# Swapping side chains on a nanobody against a Pedobacter hemerythrin-like protein

The surface this nanobody covers on its target, a hemerythrin-like domain-containing protein from Pedobacter, has two parts: a helical face with hydrophobic side chains among glutamines and arginines, and a largely polar loop. Nothing here is measured, as all structures and outcomes are computed.

Target sequence: MVWFDRATWHWIQQEIFMKNQPIKRSEDMKLLSRDHHFGLLFSWKIKQGMAKKVATIRMKSYLNFFWHQHLKDHFLDEEVLLFNRFDPEQLCVQAKKDHQQIINFIDAVNSADHGDYMVYERLITFLNDHIRFEERIVFPYLENVLSESTLNGIGYFLEKQHHEFIDNYPDEFWK

Starting nanobody: QVQLQESGGGLVQAGGSLRLSCAASGNILGSYMMGWYRQAPGKEREFVAAIWNLDNTAYADSVKGRFTISRDNAKNTVYLQMNSLKPEDTAVYYCASSSDDYWGQGTQVTVSS

The two are predicted to dock like this:
């Protein structure tokens, strides 16, 4: 497990939850919610880079690190274990469309001219909205309509295949 | 920022109907999603219904067929029509959106047997 200081963990937890009473997450879904904390941390780091006017190549390199080391596998876990299995549900269809749109935003960042900060702002805005959609609507819906045995099965396969993200990226441009 | 206010709760006999309203102070048109949740005493807050995009909806199994979520974009308001109410539906009802960071006070629904 990658070490985080207590202040970093506290900040991550504050960004996802309704502040006066968080939505309860089933134990079988907690790994996916933990992945979302890293998504919000990524967005915050990009926002710091934009505010500091760092060279866009530094943010682009971090985006590609984050995509290949975390976000791609997170989307795959969600689609394979949840969204594809319950595909007639319109919430899961929308969540998959959001995943493709995020991929399109990543492609736009990779194709953008140097100094174009707007493509990063569009990406992180959409990513944050998508994470909140999953945390506040999609996951609570699935936790309500899926049987305990189905959720336990999903949790079992997540424990077997899920890889913890190690955000040890050396160029700390957000500092 | 969207600010939300629940209203329309009350006391009703089993089998009766109520319509809850969630009024927004900001623009909620387009792709934003809205949800209804409820919390009975001593229980966790649970999902009830959601609406997103124009007319996509989802419901908890316990309310499917009895409750209908809808919105009136002209009034910037989301509704929860609750029919065939049961004592088990007694709870404080809350609305929320993807951009709302705080639960409000909610609106009490009490279904007498």
């Amino acid at each position: 497990m990658v070490w985080f200081d207590r202040a970093t963990w506290h900040w991550i937890q504050q960004e996802i939850f309704m502040k006066n009473q968080p939505i309860k997450r089933s134990e079988d879904m907690k790994l996916l919610s933990r992945d979302h904390h890293f998504g919000l941390l990524f967005s915050w780091k990009i926002k710091q880079g934009m505010a500091k006017k760092v060279a866009t190549i530094r943010m682009k390199s971090y985006l590609n690190f984050f995509w290949h080391q975390h976000l791609k596998d997170h989307f795959l876990d969600e689609e394979v274990l949840l969204f594809n299995r319950f595909d007639p549900e319109q919430l899961c269809v929308q969540a998959k469309k959001d995943h493709q749109q995020i991929i399109n935003f990543i492609d736009a960042v990779n194709s953008a001219d140097h100094g174009d900060y707007m493509v990063y702002e569009r990406l992180i805005t959409f990513l944050n909205d998508h994470i909140r959609f999953e945390e506040r609507i999609v996951f609570p819906y699935l936790e309500n309509v899926l049987s305990e045995s189905t959720l336990n099965g999903i949790g079992y396969f997540l424990e077997k295949q899920h890889h913890e993200f190690i955000d040890n990226y050396p160029d700390e441009f957000w500092k | 920022q969207v600010q939300l206010q629940e209203s329309g709760g009350g006391l009703v006999q089993a089998g009766g109907s109520l319509r809850l309203s969630c009024a927004a102070s900001g623009n909620i048109l387009g792709s934003y999603m809205m949800g209804w949740y409820r919390q009975a005493p001593g229980k966790e807050r649970e999902f009830v219904a959601a609406i997103w995009n124009l007319d996509n909806t989802a419901y908890a199994d316990s309310v499917k067929g009895r409750f209908t979520i809808s919105r009136d974009n002209a009034k910037n308001t989301v509704y929860l029509q609750m029919n065939s109410l049961k004592p088990e539906d007694t709870a404080v009802y809350y609305c929320a959106s993807s951009s709302d960071d705080y639960w409000g006070q909610g609106t009490q629904v009490t279904v007498s047997s």

Numbering is sequential along each chain and follows no antibody scheme. The nanobody's CDR2 loop meets target Gln90, Leu91 and Gln94, CDR3 gathers around target Arg136, and framework Trp103 lies against the target's loop. Each mutant is built on and compared with the reference, the best design so far.

## Asn56Ile and Asp100Ser

If Asn56Ile with Asp100Ser is tested, it should come out behind the starting reference. Beforehand, CDR2 Asn56 grazes target Gln90 and CDR3 Asp100 hydrogen-bonds through its backbone to target Arg136. The mutant cannot be placed reliably, so contacts offer no explanation.

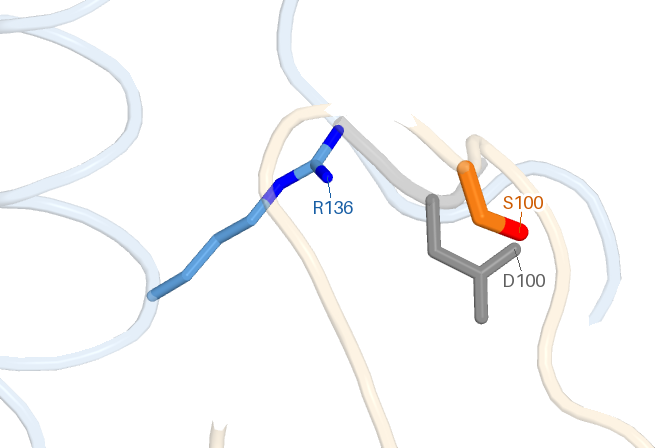
Asp100Ser beside target Arg136, with the old side chain gray, the new one orange and target residues blue. Throughout, dashed lines are the polar contacts of just the one model drawn; the text counts only contacts that most of the models share.

## Tyr32Asn and Asp100Ser

Given Tyr32Asn and Asp100Ser, the nanobody is expected to bind about as before. Neither residue at CDR1 position 32 holds a steady contact, and Ser100 keeps the backbone bond to target Arg136, which needs no particular side chain. Binder Asp101 gains a salt bridge to target Lys19, but the reference stays.

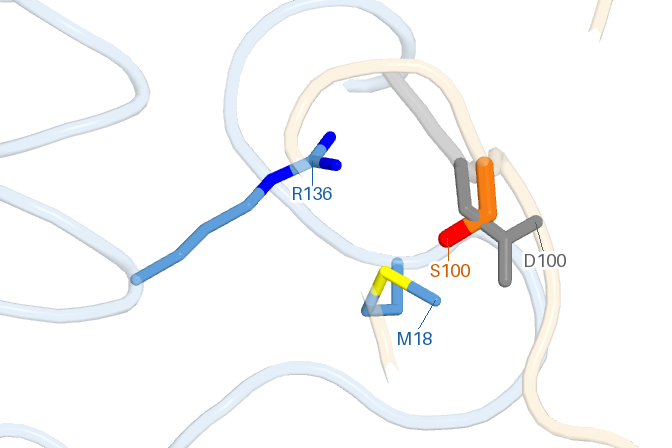
Asp100Ser near target Met18 and Arg136.

## Gly35Arg and Tyr102Ala

After Gly35Arg and Tyr102Ala, predicted affinity is lower, and the pose is uncertain. Alanine removes the CDR3 ring that rests on target Lys19 and Asn20, while arginine adds bulk and charge at a CDR1 glycine with no steady contact. Either could be responsible.

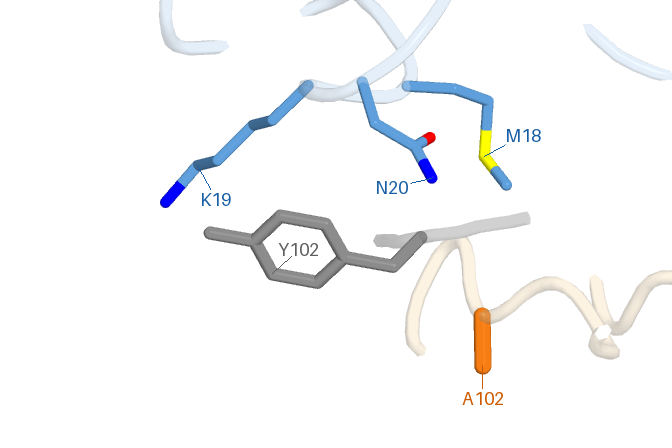
Tyr102Ala laid onto the reference pose, near target Met18, Lys19 and Asn20.

## Met33Ala and Ser98Thr

With Met33Ala and Ser98Thr in place, the nanobody is predicted to outbind the reference by far. CDR1 Ala33 still touches target Phe133, though it gives up methionine's contact with Ile137. In CDR3, Thr98 packs against target Arg132 and Phe133, and its backbone bond moves from Arg136 to Arg132.

Elsewhere, binder Tyr32 gains a hydrogen bond to target Gln94, and binder Asp101 trades its salt bridge with target Arg136 for one with Lys19. A smaller residue 33 and threonine's added methyl may let the loops settle more snugly, though their shares cannot be separated. Both swaps enter the reference.

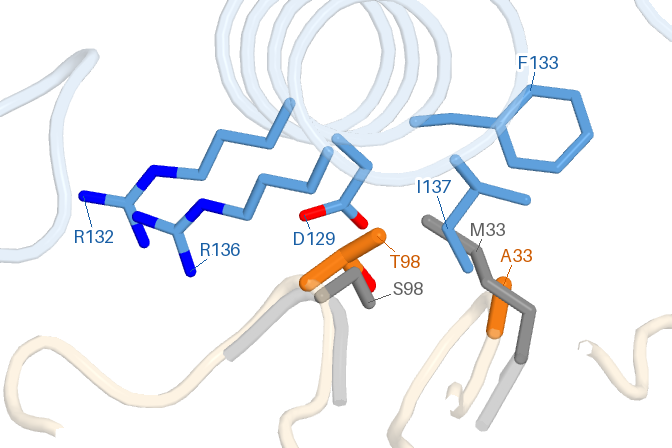
Met33Ala and Ser98Thr beside target Arg132, Phe133, Arg136 and Ile137.

## Gly35His and Thr98Ile

The computed change in binding for Gly35His with Thr98Ile is a large decrease. Gly35 now skims target Ile137, so a ring there may crowd the interface, and isoleucine replaces threonine's hydroxyl with more hydrocarbon beside target Arg132. Without a dependable pose, the cause remains open.

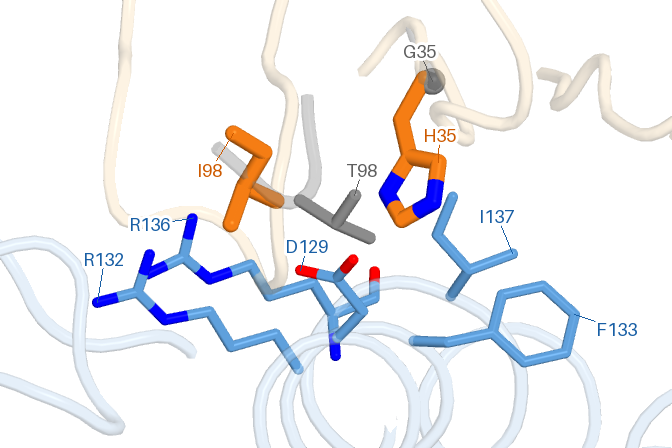
Gly35His and Thr98Ile overlaid on the reference pose, near target Arg132, Phe133 and Ile137.

## Ser97Trp and Thr98Asp

Predicted affinity for the Ser97Trp and Thr98Asp mutant goes down sharply, and no trustworthy pose emerges. The original CDR3 residues bond through their backbones to target Arg136 and Arg132. Tryptophan may be too large for that close approach, and aspartate may pack poorly against target Phe133.

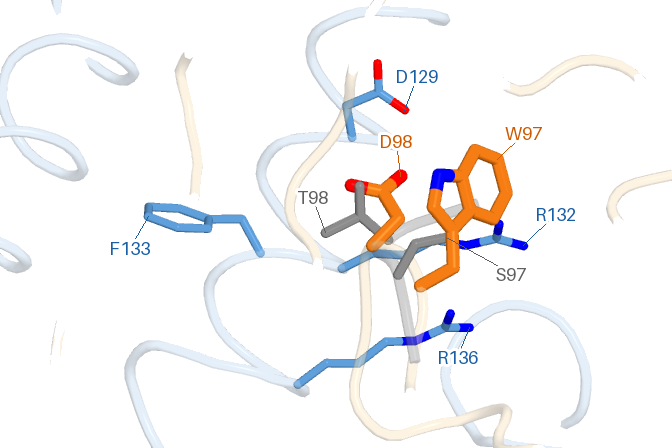
Ser97Trp and Thr98Asp overlaid on the reference pose, near target Asp129, Arg132, Phe133 and Arg136.

## Tyr32Gln, Ser97Trp and Thr98Leu

If tested, the Tyr32Gln, Ser97Trp and Thr98Leu mutant should come out far behind the reference. It removes a tyrosine that hydrogen-bonds to target Gln94 and Asp98, and enlarges both CDR3 residues beside the target's arginines. Lost bonds and crowding are plausible causes, but its placement is unresolved.

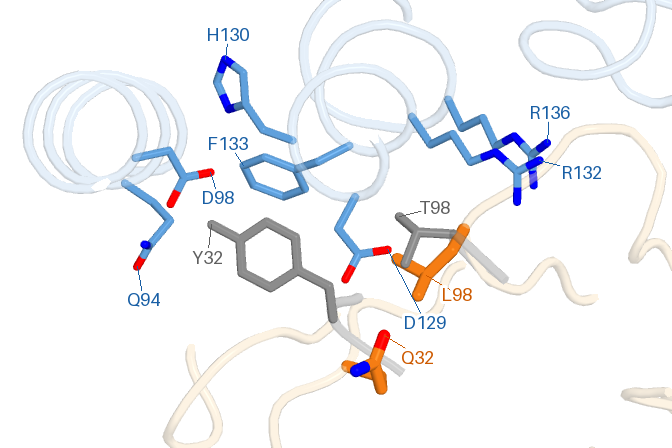
Tyr32Gln and Thr98Leu overlaid on the reference pose, near target Gln94, Asp98, Arg132 and Phe133.

## Tyr32Phe and Tyr59Trp

Given Tyr32Phe and Tyr59Trp, the nanobody is expected to bind far worse. Phe32 lacks the hydroxyl that bonds to target Gln94 and Asp98, and it loses steady contact altogether, including with target Phe133. CDR2 position 59 only brushes target Tyr141 and Val145 either way, making the hydroxyl the likelier cause.

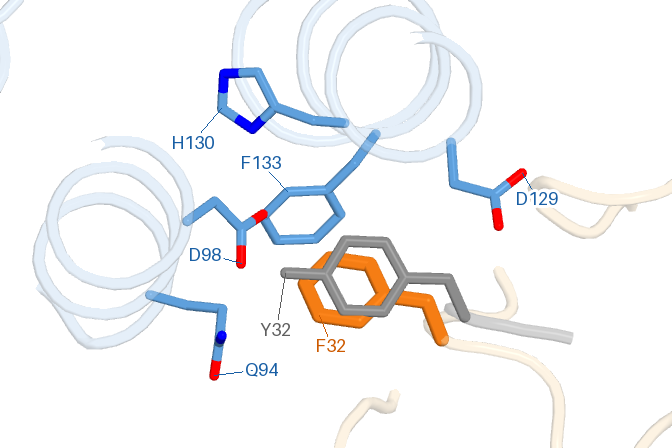
Tyr32Phe beside target Gln94, Asp98 and Phe133.

## Trp52Asn and Ser99Gln

After Trp52Asn and Ser99Gln, modelled affinity is much lower. CDR2 Asn52 hydrogen-bonds to target Gln94 but abandons tryptophan's packing against Gln90, Leu91 and Phe133. CDR3 Gln99 gains a bond to target Asp129, while binder Tyr32, Asn53 and Thr98 lose hydrogen bonds. The new contacts apparently cannot repay these losses.

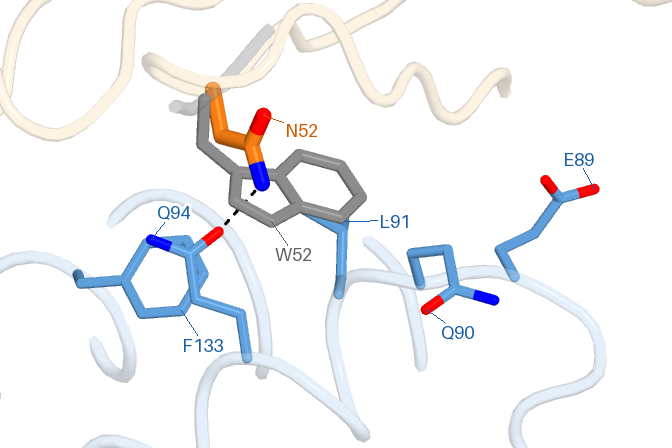
Trp52Asn beside target Gln90, Leu91, Gln94 and Phe133.

## Tyr32Arg, Ala50Pro and Ser97Thr

With Tyr32Arg, Ala50Pro and Ser97Thr in place, the nanobody is predicted to underperform the reference. Arg32 forms salt bridges with target Asp98 and Asp129 but lacks tyrosine's bond to Gln94. CDR2 Pro50 still touches target Ile137, and Thr97 keeps the backbone bond to target Arg136. Burying charge or constraining the backbone with proline may outweigh the gains.

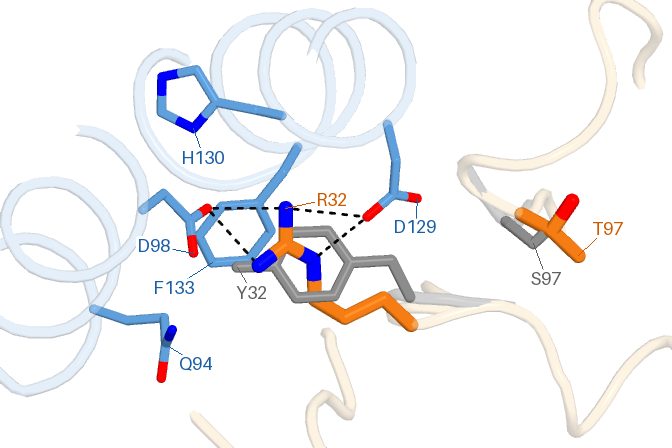
Tyr32Arg and Ser97Thr with target Gln94, Asp98, Asp129 and Phe133.

## Gly30Asp, Trp52Thr and Asn56Ile

The computed change in binding for Gly30Asp, Trp52Thr and Asn56Ile is an increase. Thr52 hydrogen-bonds to target Gln94 while retaining contact with Phe133. Ile56, replacing an idle asparagine, covers target Gln90, Leu91 and Gln94, and binder Leu54 now reaches that Gln94 too. CDR1 position 30 remains without steady contact.

Threonine and isoleucine seem to share out tryptophan's packing while adding a hydrogen bond, although no swap is tested alone. All three enter the reference.

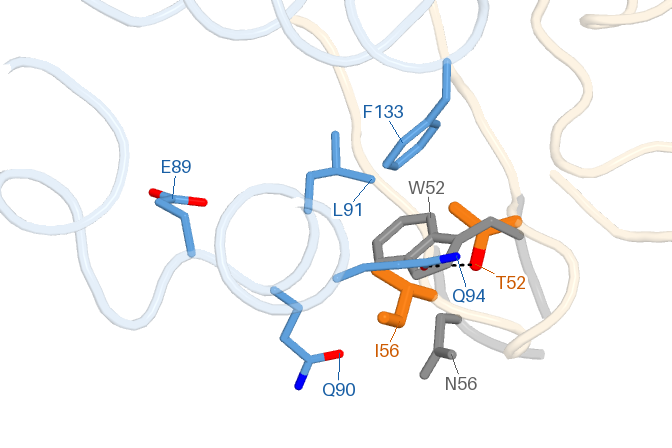
Trp52Thr and Asn56Ile beside target Gln90, Leu91, Gln94 and Phe133.

## Leu54Tyr and Tyr59Trp

Predicted affinity for the Leu54Tyr and Tyr59Trp mutant goes down. In CDR2, Tyr54 leans on target Gln94 as leucine does, and Trp59 stays peripheral. Binder Tyr32, however, loses its bond to that glutamine, suggesting that added bulk disturbs the arrangement around it.

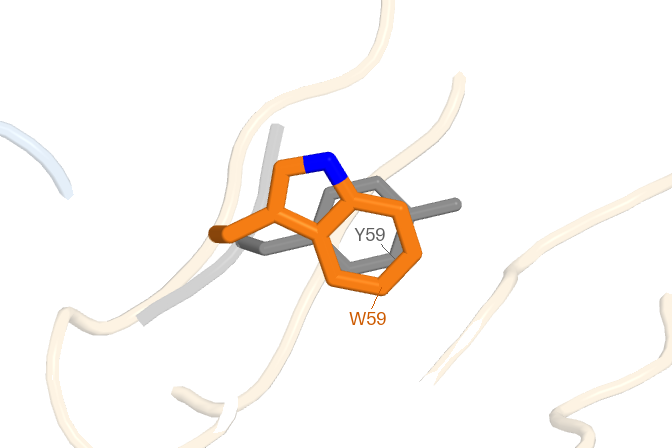
Tyr59Trp, with no target residue close enough to draw.

## Thr52Ile, Ala58Gly and Ser97Lys

If tested, the Thr52Ile, Ala58Gly and Ser97Lys mutant should trail the reference by a wide margin. Ile52 reaches target Leu91 but loses the hydrogen bond to Gln94, as does binder Asn53. Gly58 lacks the CDR2 methyl that meets target Leu91 and Tyr141, and Lys97 loses the backbone bond to target Arg136. Each loss could contribute.

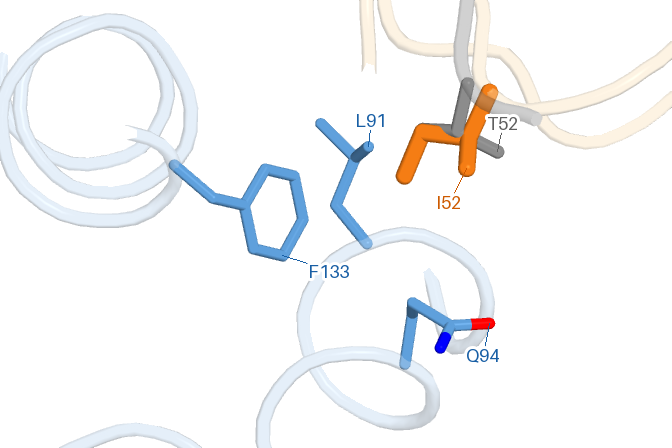
Thr52Ile beside target Leu91, Gln94 and Phe133.

## Met34Val and Asp100Ser

Given Met34Val and Asp100Ser, the nanobody is expected to bind much the same. CDR1 position 34 hardly reaches target Ile137 in either form, and serine again preserves the backbone bond to target Arg136, suggesting that Asp100's charge is dispensable. Neither swap is kept.

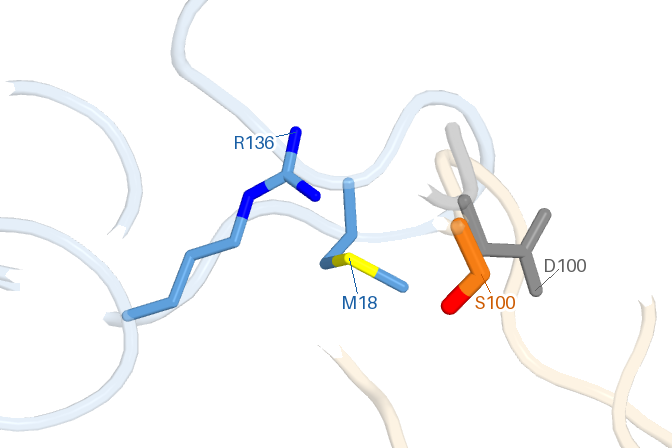
Asp100Ser alongside target Met18 and Arg136.

## Met34Tyr and Tyr102Trp

After Met34Tyr and Tyr102Trp, modelled affinity is about the same. Tyr34 stays marginal, and Trp102 rests on target Lys19 and Asn20 as tyrosine does, so either aromatic ring seems to suit this loop. The reference is unchanged.

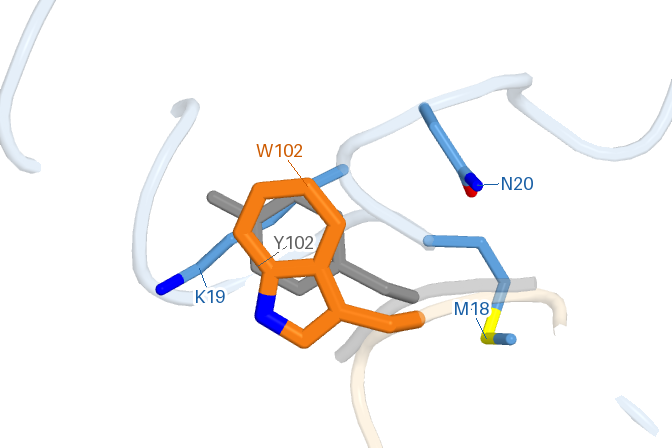
Tyr102Trp beside target Met18, Lys19 and Asn20.

## Tyr32Val, Thr52Tyr and Asp101Ser

With Tyr32Val, Thr52Tyr and Asp101Ser in place, the nanobody is predicted to fall far short of the reference. Val32 loses tyrosine's contacts. Tyr52 still packs, but neither it nor binder Asn53 hydrogen-bonds to target Gln94. CDR3 Ser101 keeps the backbone bond to target Lys19 but, being uncharged, forfeits the salt bridges to Arg132 and Arg136. These losses probably add up.

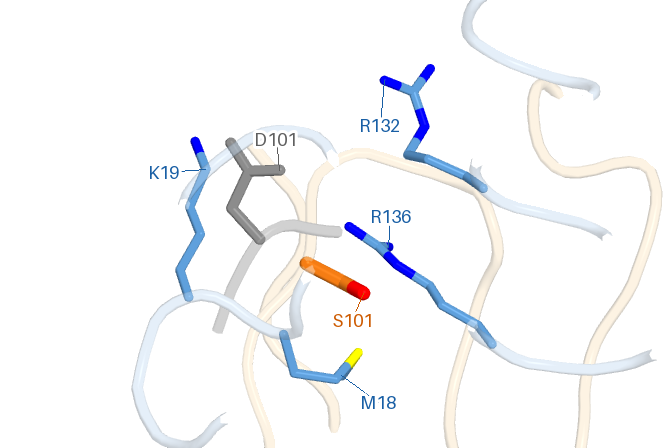
Asp101Ser among target Met18, Lys19, Arg132 and Arg136.

## What this target wants from a binder

The best design carries Gly30Asp, Met33Ala, Trp52Thr, Asn56Ile and Ser98Thr. Its interface is confidently modelled, and it is predicted to bind far better than the start.

Final nanobody: QVQLQESGGGLVQAGGSLRLSCAASGNILDSYAMGWYRQAPGKEREFVAAITNLDITAYADSVKGRFTISRDNAKNTVYLQMNSLKPEDTAVYYCASTSDDYWGQGTQVTVSS

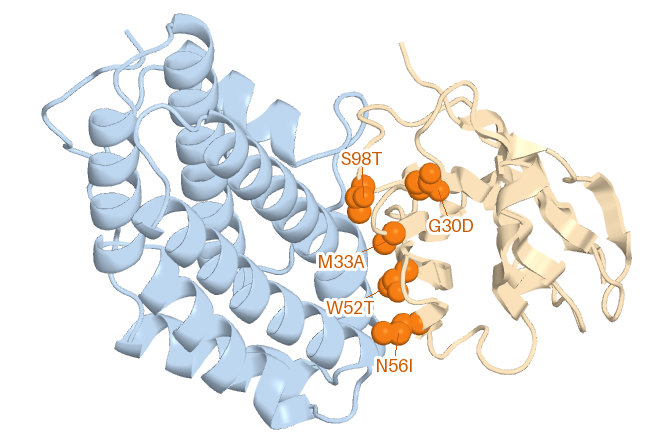
The final complex, with the target pale blue, the nanobody pale orange and changed side chains as orange spheres.

The predictions favor surrounding target Gln94 with hydrogen bonds from binder Tyr32, Thr52 and Asn53. They pair this with compact packing: Ala33 and Thr98 against target Phe133, and Ile56 and Ala58 against target Leu91. In CDR3 they favor a small residue at 97, acidic Asp101 facing the target's arginines, and an aromatic residue at 102. Framework Phe47 and Trp103 also carry contacts but are never varied.

Binder positions 34 and 100 appear tolerant. The predictions argue against bulk at 35 or 97, replacing Thr98 or an engaged Tyr32, and shrinking residue 52 without restoring its packing. Because every mutant combines swaps, these preferences remain inferences.